Swapping residues in an antibody against a DUF4440 protein

The starting design is an antibody Fv, a paired heavy and light variable domain, set against a DUF4440 domain-containing protein from Pseudomonadota. The structures and binding changes described here all come from computation, not experiment.

Target sequence: MAVGAVHLPLLDHVLEALLHPSFREFGRSGAHYTRQEIVDSVSTQDVTAVIWSQDFAVEALAENLALLTYRSARVNEQGQLERHTNRASLWQRTDGGWKMRFHQGTATSGFEKQADSLSKKKLLPHYPRPERPIWPSTPK

Starting design: VH: QVQLQESGPGLVKPSQTLSLTCSFSGFDDDDYPHAIGWIRQPSGKGLEWLAHINSNGKASYNPSLKSRLTISKDTSKNQVSLKITSVTAADTAVYFCARLGAGGTFLRDWGQGTLVTVSS VL: DIQMTQSTSSLSASVGDRVTITCRASQDIKNRLSWYQQKPGKAVKLLIYYAKELESGVPSRFSGSGSGTDYTLTISSLQQEDFATYFCLQTYSLPDTFGQGTKLEIK

Predicted structure:
Amino acid sequence: MAVGAVHLPLLDHVLEALLHPSFREFGRSGAHYTRQEIVDSVSTQDVTAVIWSQDFAVEALAENLALLTYRSARVNEQGQLERHTNRASLWQRTDGGWKMRFHQGTATSGFEKQADSLSKKKLLPHYPRPERPIWPSTPK
Amino acid sequence: QVQLQESGPGLVKPSQTLSLTCSFSGFDDDDYPHAIGWIRQPSGKGLEWLAHINSNGKASYNPSLKSRLTISKDTSKNQVSLKITSVTAADTAVYFCARLGAGGTFLRDWGQGTLVTVSS
Amino acid sequence: DIQMTQSTSSLSASVGDRVTITCRASQDIKNRLSWYQQKPGKAVKLLIYYAKELESGVPSRFSGSGSGTDYTLTISSLQQEDFATYFCLQTYSLPDTFGQGTKLEIK
Repeated sequence: MAVGAVHLPLLDHVLEALLHPSFREFGRSGAHYTRQEIVDSVSTQDVTAVIWSQDFAVEALAENLALLTYRSARVNEQGQLERHTNRASLWQRTDGGWKMRFHQGTATSGFEKQADSLSKKKLLPHYPRPERPIWPSTPK
Repeated sequence: QVQLQESGPGLVKPSQTLSLTCSFSGFDDDDYPHAIGWIRQPSGKGLEWLAHINSNGKASYNPSLKSRLTISKDTSKNQVSLKITSVTAADTAVYFCARLGAGGTFLRDWGQGTLVTVSS
Repeated sequence: DIQMTQSTSSLSASVGDRVTITCRASQDIKNRLSWYQQKPGKAVKLLIYYAKELESGVPSRFSGSGSGTDYTLTISSLQQEDFATYFCLQTYSLPDTFGQGTKLEIK
């Protein structure tokens, strides 16, 4: 199941369509990030970071709320996983579609790379989204 | 813990090149690429932004110092350097390095500063 | 270049006072405004970013407000450790430019 897009253009208006106006993030470092800080960070050219993600689970908490959990890691030049992170995202349905309301990463111990896991290369910030009917809509 | 420390020569003669180094640590778990900037404060005067360098090596400079500035990073040593050529007494100041926030729009962590005096 | 003006260079106040410090930009800076505290012998400390966001670890008595060209830092109940110099920074347009600073002194 596709859980993110490595090749999506990262334009400010595309990212603005994905993020709820009140979006906030707690990073794996413990740092707090505002929506505007994340939007502004996309306009800087990043060194490529390859992110592996697996163990996706989606829970409908209410008609307009979904919880997405998964595990991620950075893929180094030798293809090995590093910086293992437990991830949670809260998605909220709005008049403009599903928006990510909150994201948190928590540093964790290593895990085995699953052979059949859906994996995607991603630019920072890393925000996989579901593309099935029971998942938040694709932004415009 | 994020830490930044400036080091420099203390005293520089006019017309020489001033070289400064910012050593930093505690960025190992950064969620987003970081940038490092340089700011100076002449005695009894305000603060002046000099330059910053992004994680990808892209530099931005204060045009008021024109081509006298060069900022560079050494990724193997967690260091960022600033050079100022052809210094004069007007370059006497406390020099700070700082880490920018993920969007590059504020100075999240600052060093203590190092005094550089330009004198014959 | 965008000029940042802090019209008050020095302000006297007592512990417990509510203090406001203002910063005006020469043009709209789209809330790319941050506030800093400087004390002798200490590293400069970020207080507020994006005009109103409180930095982690900064006491809640500090707050920021404003938009467009006019911005305000407020200390709701001044403490002994708050006597310092406060300055703003715009980061909307290069070169980044600072206000001149406002020194907050004991009355």

Residues are numbered sequentially along each chain, and the antibody's are marked heavy or light. The acidic CDR-H1 loop faces target R28 and R83, where heavy D29 forms salt bridges. Heavy Y32 lies against target Y33 and I38 and hydrogen bonds to target E25 and Y127. On a neighbouring helix, target E37 meets heavy A102, F106 and R108, while target D40 pairs with light R32 and Y50. Each design is made from, and compared with, the best so far, called the parent.

Q: Do heavy D30N and light R32H improve, impair or maintain predicted binding?

A: They likely maintain it, and the parent stays. Heavy position 30 loses its backbone hydrogen bond to target R83, and the shorter, mostly uncharged histidine gives up the salt bridge to target D40. The antibody sits differently, so this says little about those contacts in the original pose.

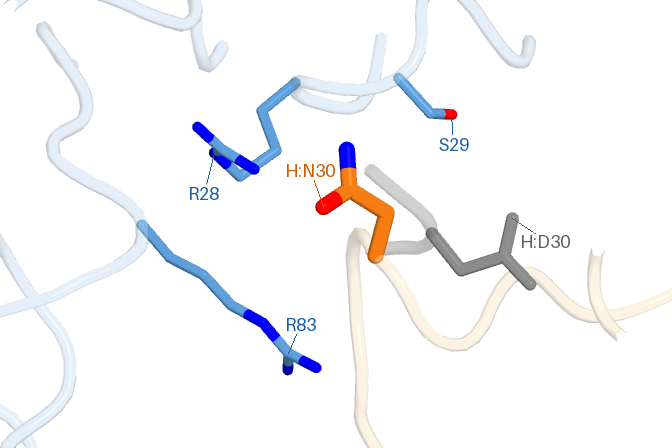
Heavy D30N near target R28, S29 and R83, with the old side chain gray, the new one orange and target residues blue. Only one of the repeated predictions is pictured each time, with dashes for its possible hydrogen bonds; the text follows the consensus of the predictions, so the two can differ.

Q: Is the design with heavy D29S and T105L predicted to bind more strongly?

A: No, it appears far weaker, with no reliable pose. Serine cannot reproduce the aspartate's salt bridges to target R28 and R83, a plausible cause. The CDR-H3 threonine only grazed target D40, but its replacement may contribute too.

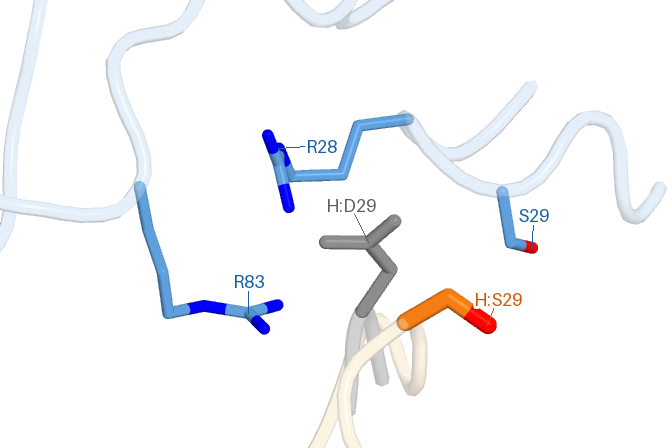
Heavy D29S beside target R28, S29 and R83.

Q: Are light T91S and Y92W, in CDR-L3, likely to gain or lose affinity?

A: They likely gain it, and this design becomes the parent. Neither old residue touches the target steadily, and the tryptophan only brushes target V3. The pose shifts, however: heavy D30 now lies against target G27 and S29 and hydrogen bonds to the target R28 backbone, while heavy D28 and D31 lose some contact. The benefit may be indirect.

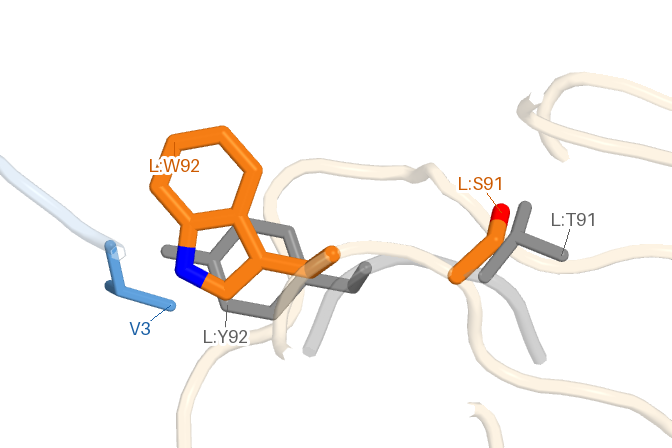
Light Y92W and T91S, with target V3.

Q: Are heavy A102H and light Y49N likely to harm binding?

A: Yes, likely severely. The histidine keeps alanine's contacts with target Y33 and E37 and adds S41. The smaller framework asparagine scarcely reaches target T34, where tyrosine packed, and heavy D30 loosens its hold. Crowding or lost aromatic packing could be responsible.

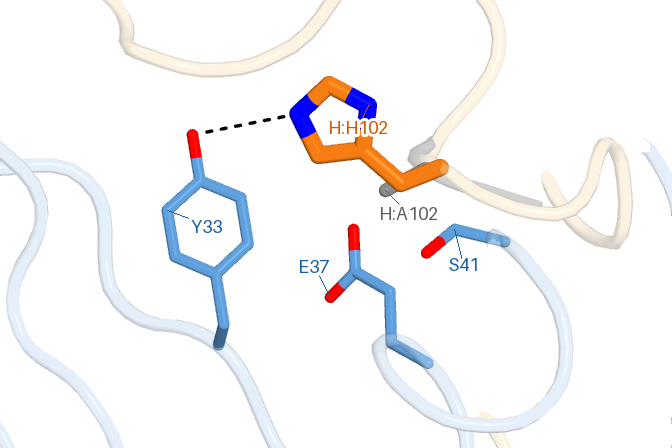
Heavy A102H among target Y33, E37 and S41.

Q: Do heavy I36Q and T105F improve, impair or maintain predicted binding?

A: They likely improve it, giving a new parent. Heavy position 36 has no steady target contact either way, and phenylalanine rests on target D40 as threonine does in the previous parent. Elsewhere, heavy D28 gains salt bridges to target R28 and R83, and heavy H34 hydrogen bonds to target Y33, though light R32 leaves target Q36. A better seated CDR-H1 may explain the gain, which neither swap can claim alone.

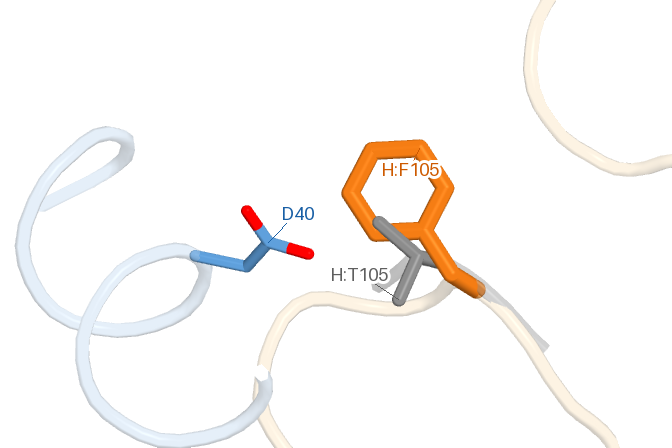
Heavy T105F beside target D40.

Q: Is the design with heavy Y32V and light Y50K predicted to bind more strongly?

A: No, it appears much weaker, and its placement is uncertain. In the parent, heavy Y32 hydrogen bonds to target E25, H126 and Y127, while light Y50 lies along target Q36, E37 and D40. Valine has no hydroxyl, and lysine, though suited in charge to the acidic helix, has no flat ring to lay against it.

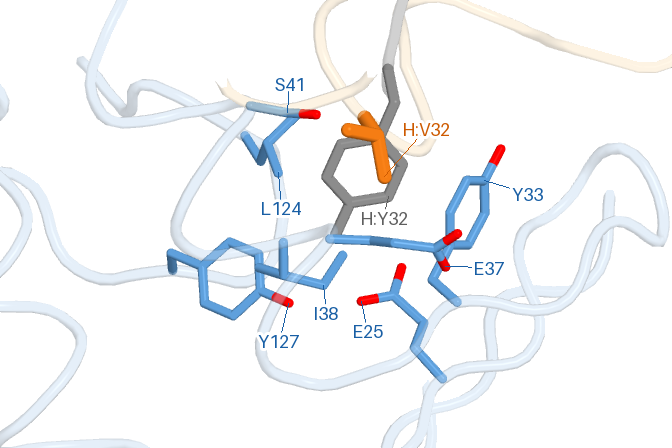
Heavy Y32V with target E25, Y33, I38 and Y127.

Q: Are heavy Y32D and light R32P likely to gain or lose affinity?

A: They likely lose a great deal, and no dependable pose emerges. Aspartate would put a negative charge near target E25 and remove the ring that covers target Y33 and I38. Proline cannot keep arginine's salt bridge to target D40.

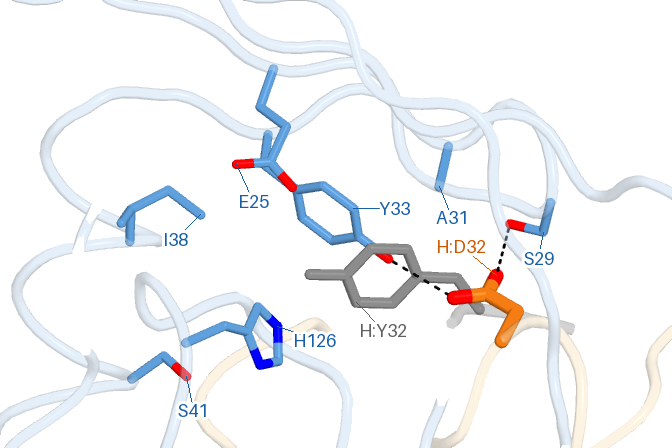
Heavy Y32D with target E25, Y33, I38 and H126.

Q: Are heavy F105L and light Y50V likely to harm binding?

A: Yes, they are likely harmful. Both aromatic rings packed on target D40, and the tyrosine also hydrogen bonded to it. Neither smaller replacement holds a steady contact, and the antibody adopts another pose, suggesting that hydrophobic character alone does not suffice here.

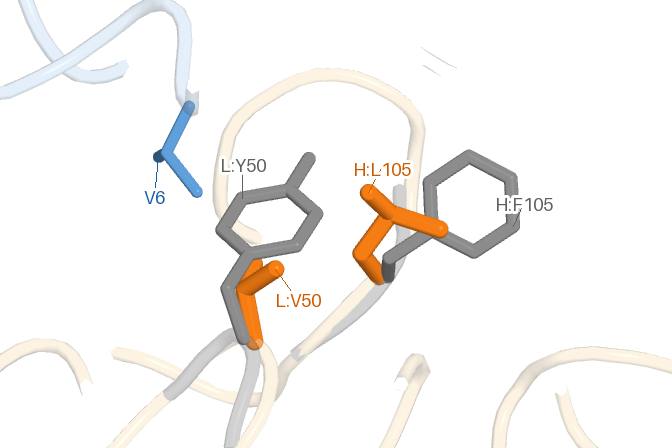
Light Y50V and heavy F105L with target V6, the old binder laid onto the new pose.

Q: Do heavy D30Q and light Y50P improve, impair or maintain predicted binding?

A: They likely impair it greatly. The short aspartate hydrogen bonds to target S29, Y33 and the R28 backbone, whereas the longer glutamine keeps contact only with target R28 and R83. Proline touches just target Q36, losing the bond to D40. The pose shifts and heavy D28 loses its salt bridges.

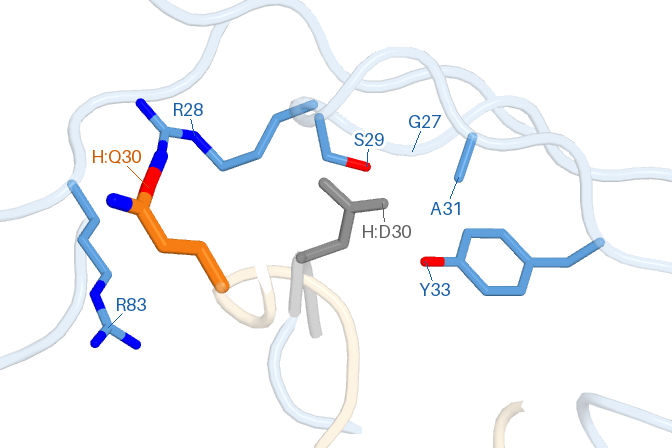
Heavy D30Q near target R28, S29, Y33 and R83.

Q: Is the design with heavy A102R and light Y50H predicted to bind more strongly?

A: No, it appears far weaker. Arginine gains a salt bridge to target E25 and a hydrogen bond to S41, but loses alanine's backbone bond to target E37. Histidine still touches target Q36 and E37 but misses D40. In the shifted pose, the new bonds apparently fail to repay those given up.

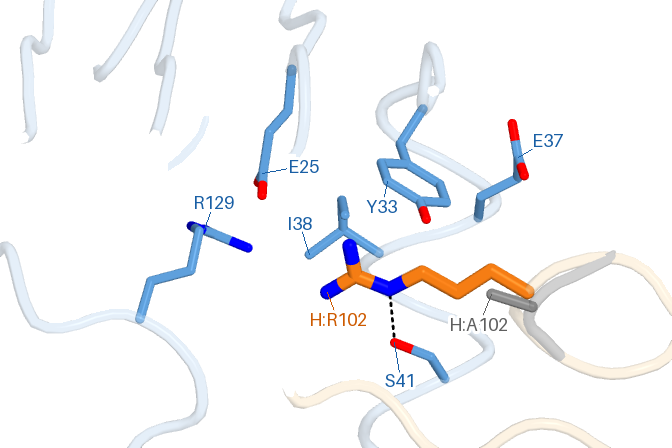
Heavy A102R with target E25, Y33, E37 and S41.

Q: Are heavy N56R and light Y49R likely to gain or lose affinity?

A: Likely neither, so the parent is retained. In CDR-H2, arginine forms a salt bridge with target D46, which asparagine hardly reached. The light arginine trades packing on target T34 for a salt bridge to E37. The cost of stripping water from these charges may offset their attraction.

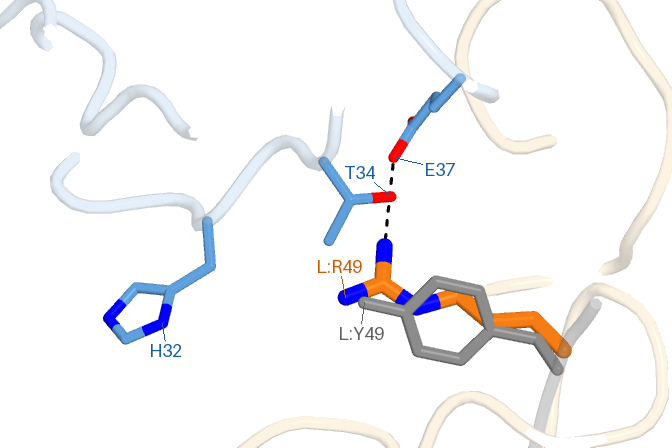
Light Y49R near target H32, T34 and E37.

Q: Are heavy D31I and A102G likely to harm binding?

A: Yes, likely by a wide margin. Isoleucine relieves the aspartate's awkward closeness to the like-charged target E25, but forfeits its salt bridge to target R87. Glycine keeps the backbone bond to target E37 yet has no methyl group to pack on Y33 and E37. The pose also shifts.

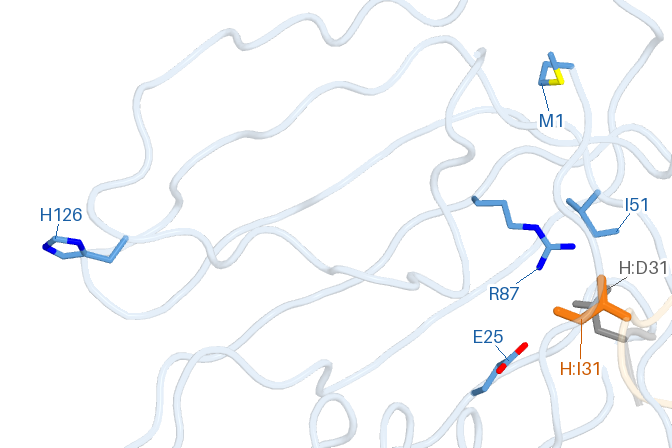
Heavy D31I with target E25, R87 and H126.

Q: Do heavy D31L and light Y50N improve, impair or maintain predicted binding?

A: They likely impair it sharply, leaving the pose unresolved. Leucine cannot pair with target R87, and asparagine, although polar, is probably too small to replace tyrosine along the helix.

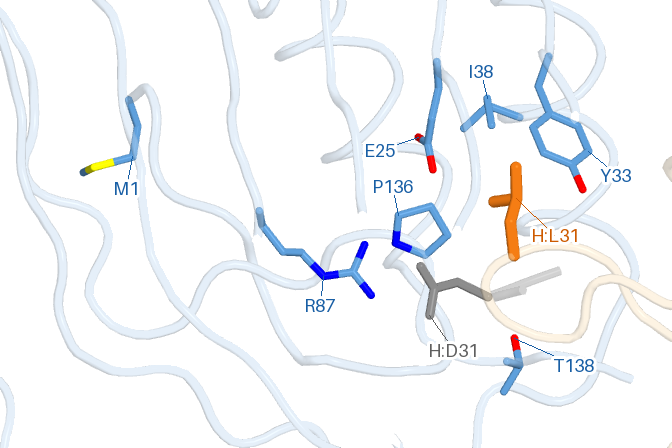
Heavy D31L with target E25, Y33 and R87.

Q: Is the design with heavy D30T and D31K predicted to bind more strongly?

A: No, it appears much weaker and has no trustworthy pose. Threonine lacks the carboxylate that bonded around target R28 and S29. Lysine might suit target E25, but would put a positive charge where aspartate paired with target R87.

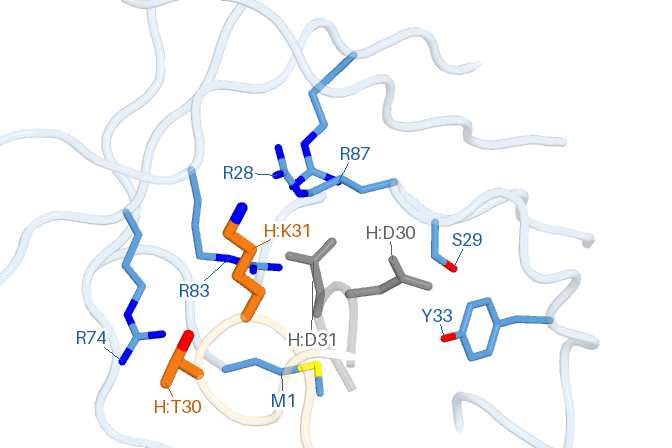
Heavy D30T and D31K near target R28, S29, R83 and R87, the variant laid onto the earlier design's pose.

Q: Are heavy D30L and Y32L likely to gain or lose affinity?

A: They likely lose it. Heavy L30 keeps only the backbone bond to target R83, and heavy L32 only the packing on target Y33. Leucine side chains cannot hydrogen bond, which probably matters at both sites. The pose shifts, and heavy D28's salt bridges disappear.

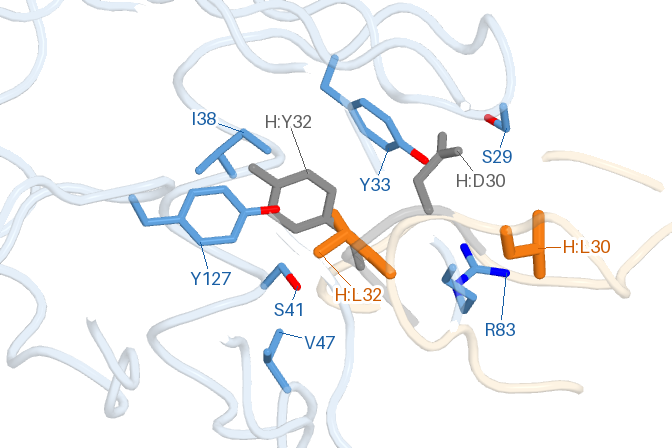
Heavy Y32L and D30L with target S29, Y33, R83 and Y127.

Q: Are heavy D31Y and G103H likely to harm binding?

A: Yes, likely very harmful, with no convincing pose. Tyrosine removes the charge that paired with target R87. Histidine adds bulk where glycine skimmed target D40 and S41, and may also restrict the CDR-H3 backbone.

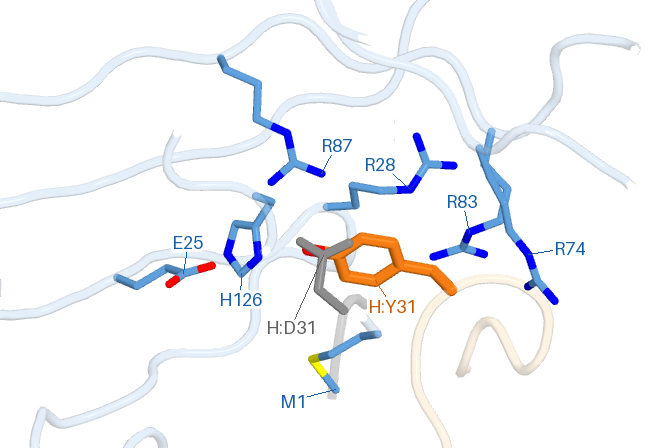
Heavy D31Y near target E25, R87 and H126, the variant laid onto the earlier design's pose.

Q: Do heavy D29G and Y32P improve, impair or maintain predicted binding?

A: They likely impair it. Heavy D29 makes little contact in this parent, and glycine makes little too. Proline packs on target Y33, I38, S41 and H126 but loses tyrosine's hydrogen bonds. Heavy D28 and D30 also lose contacts, perhaps because the swaps reshape the loop.

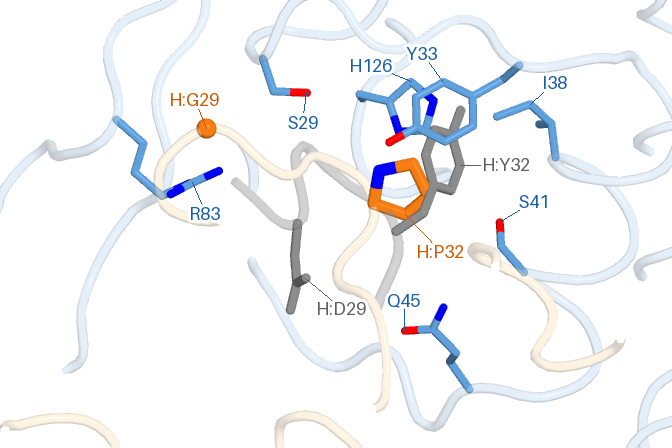
Heavy Y32P and D29G with target Y33, I38, R83 and H126.

The best design overall carries light T91S and Y92W with heavy I36Q and T105F. It is predicted to bind far better than the start, with moderate confidence in its interface.

Final design: VH: QVQLQESGPGLVKPSQTLSLTCSFSGFDDDDYPHAQGWIRQPSGKGLEWLAHINSNGKASYNPSLKSRLTISKDTSKNQVSLKITSVTAADTAVYFCARLGAGGFFLRDWGQGTLVTVSS VL: DIQMTQSTSSLSASVGDRVTITCRASQDIKNRLSWYQQKPGKAVKLLIYYAKELESGVPSRFSGSGSGTDYTLTISSLQQEDFATYFCLQSWSLPDTFGQGTKLEIK

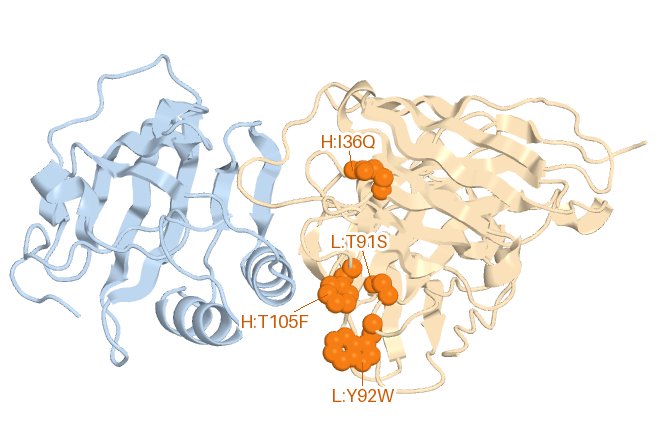
The whole final complex, target pale blue and binder pale orange, with side chains that differ from the start as orange spheres.

Because every design pairs its swaps, preferences at single positions remain inferences. The predictions favor an acidic CDR-H1: heavy D28 against target R28 and R83, a short heavy D30 bonding into the target R28 and S29 loop, and heavy D31 against target R87, despite nearby E25. They favor tyrosine at heavy 32 and light 50, where a ring can pack while its hydroxyl bonds.

Along the target helix, the favored arrangement has a small alanine at heavy 102, phenylalanines at heavy 105 and 106, and arginines at heavy 108 and light 32 facing target E37 and D40. Designs that replace either key tyrosine, remove the charge at heavy 31, or enlarge or shrink heavy 102 all fare worse, and extra salt bridges alone bring no predicted gain.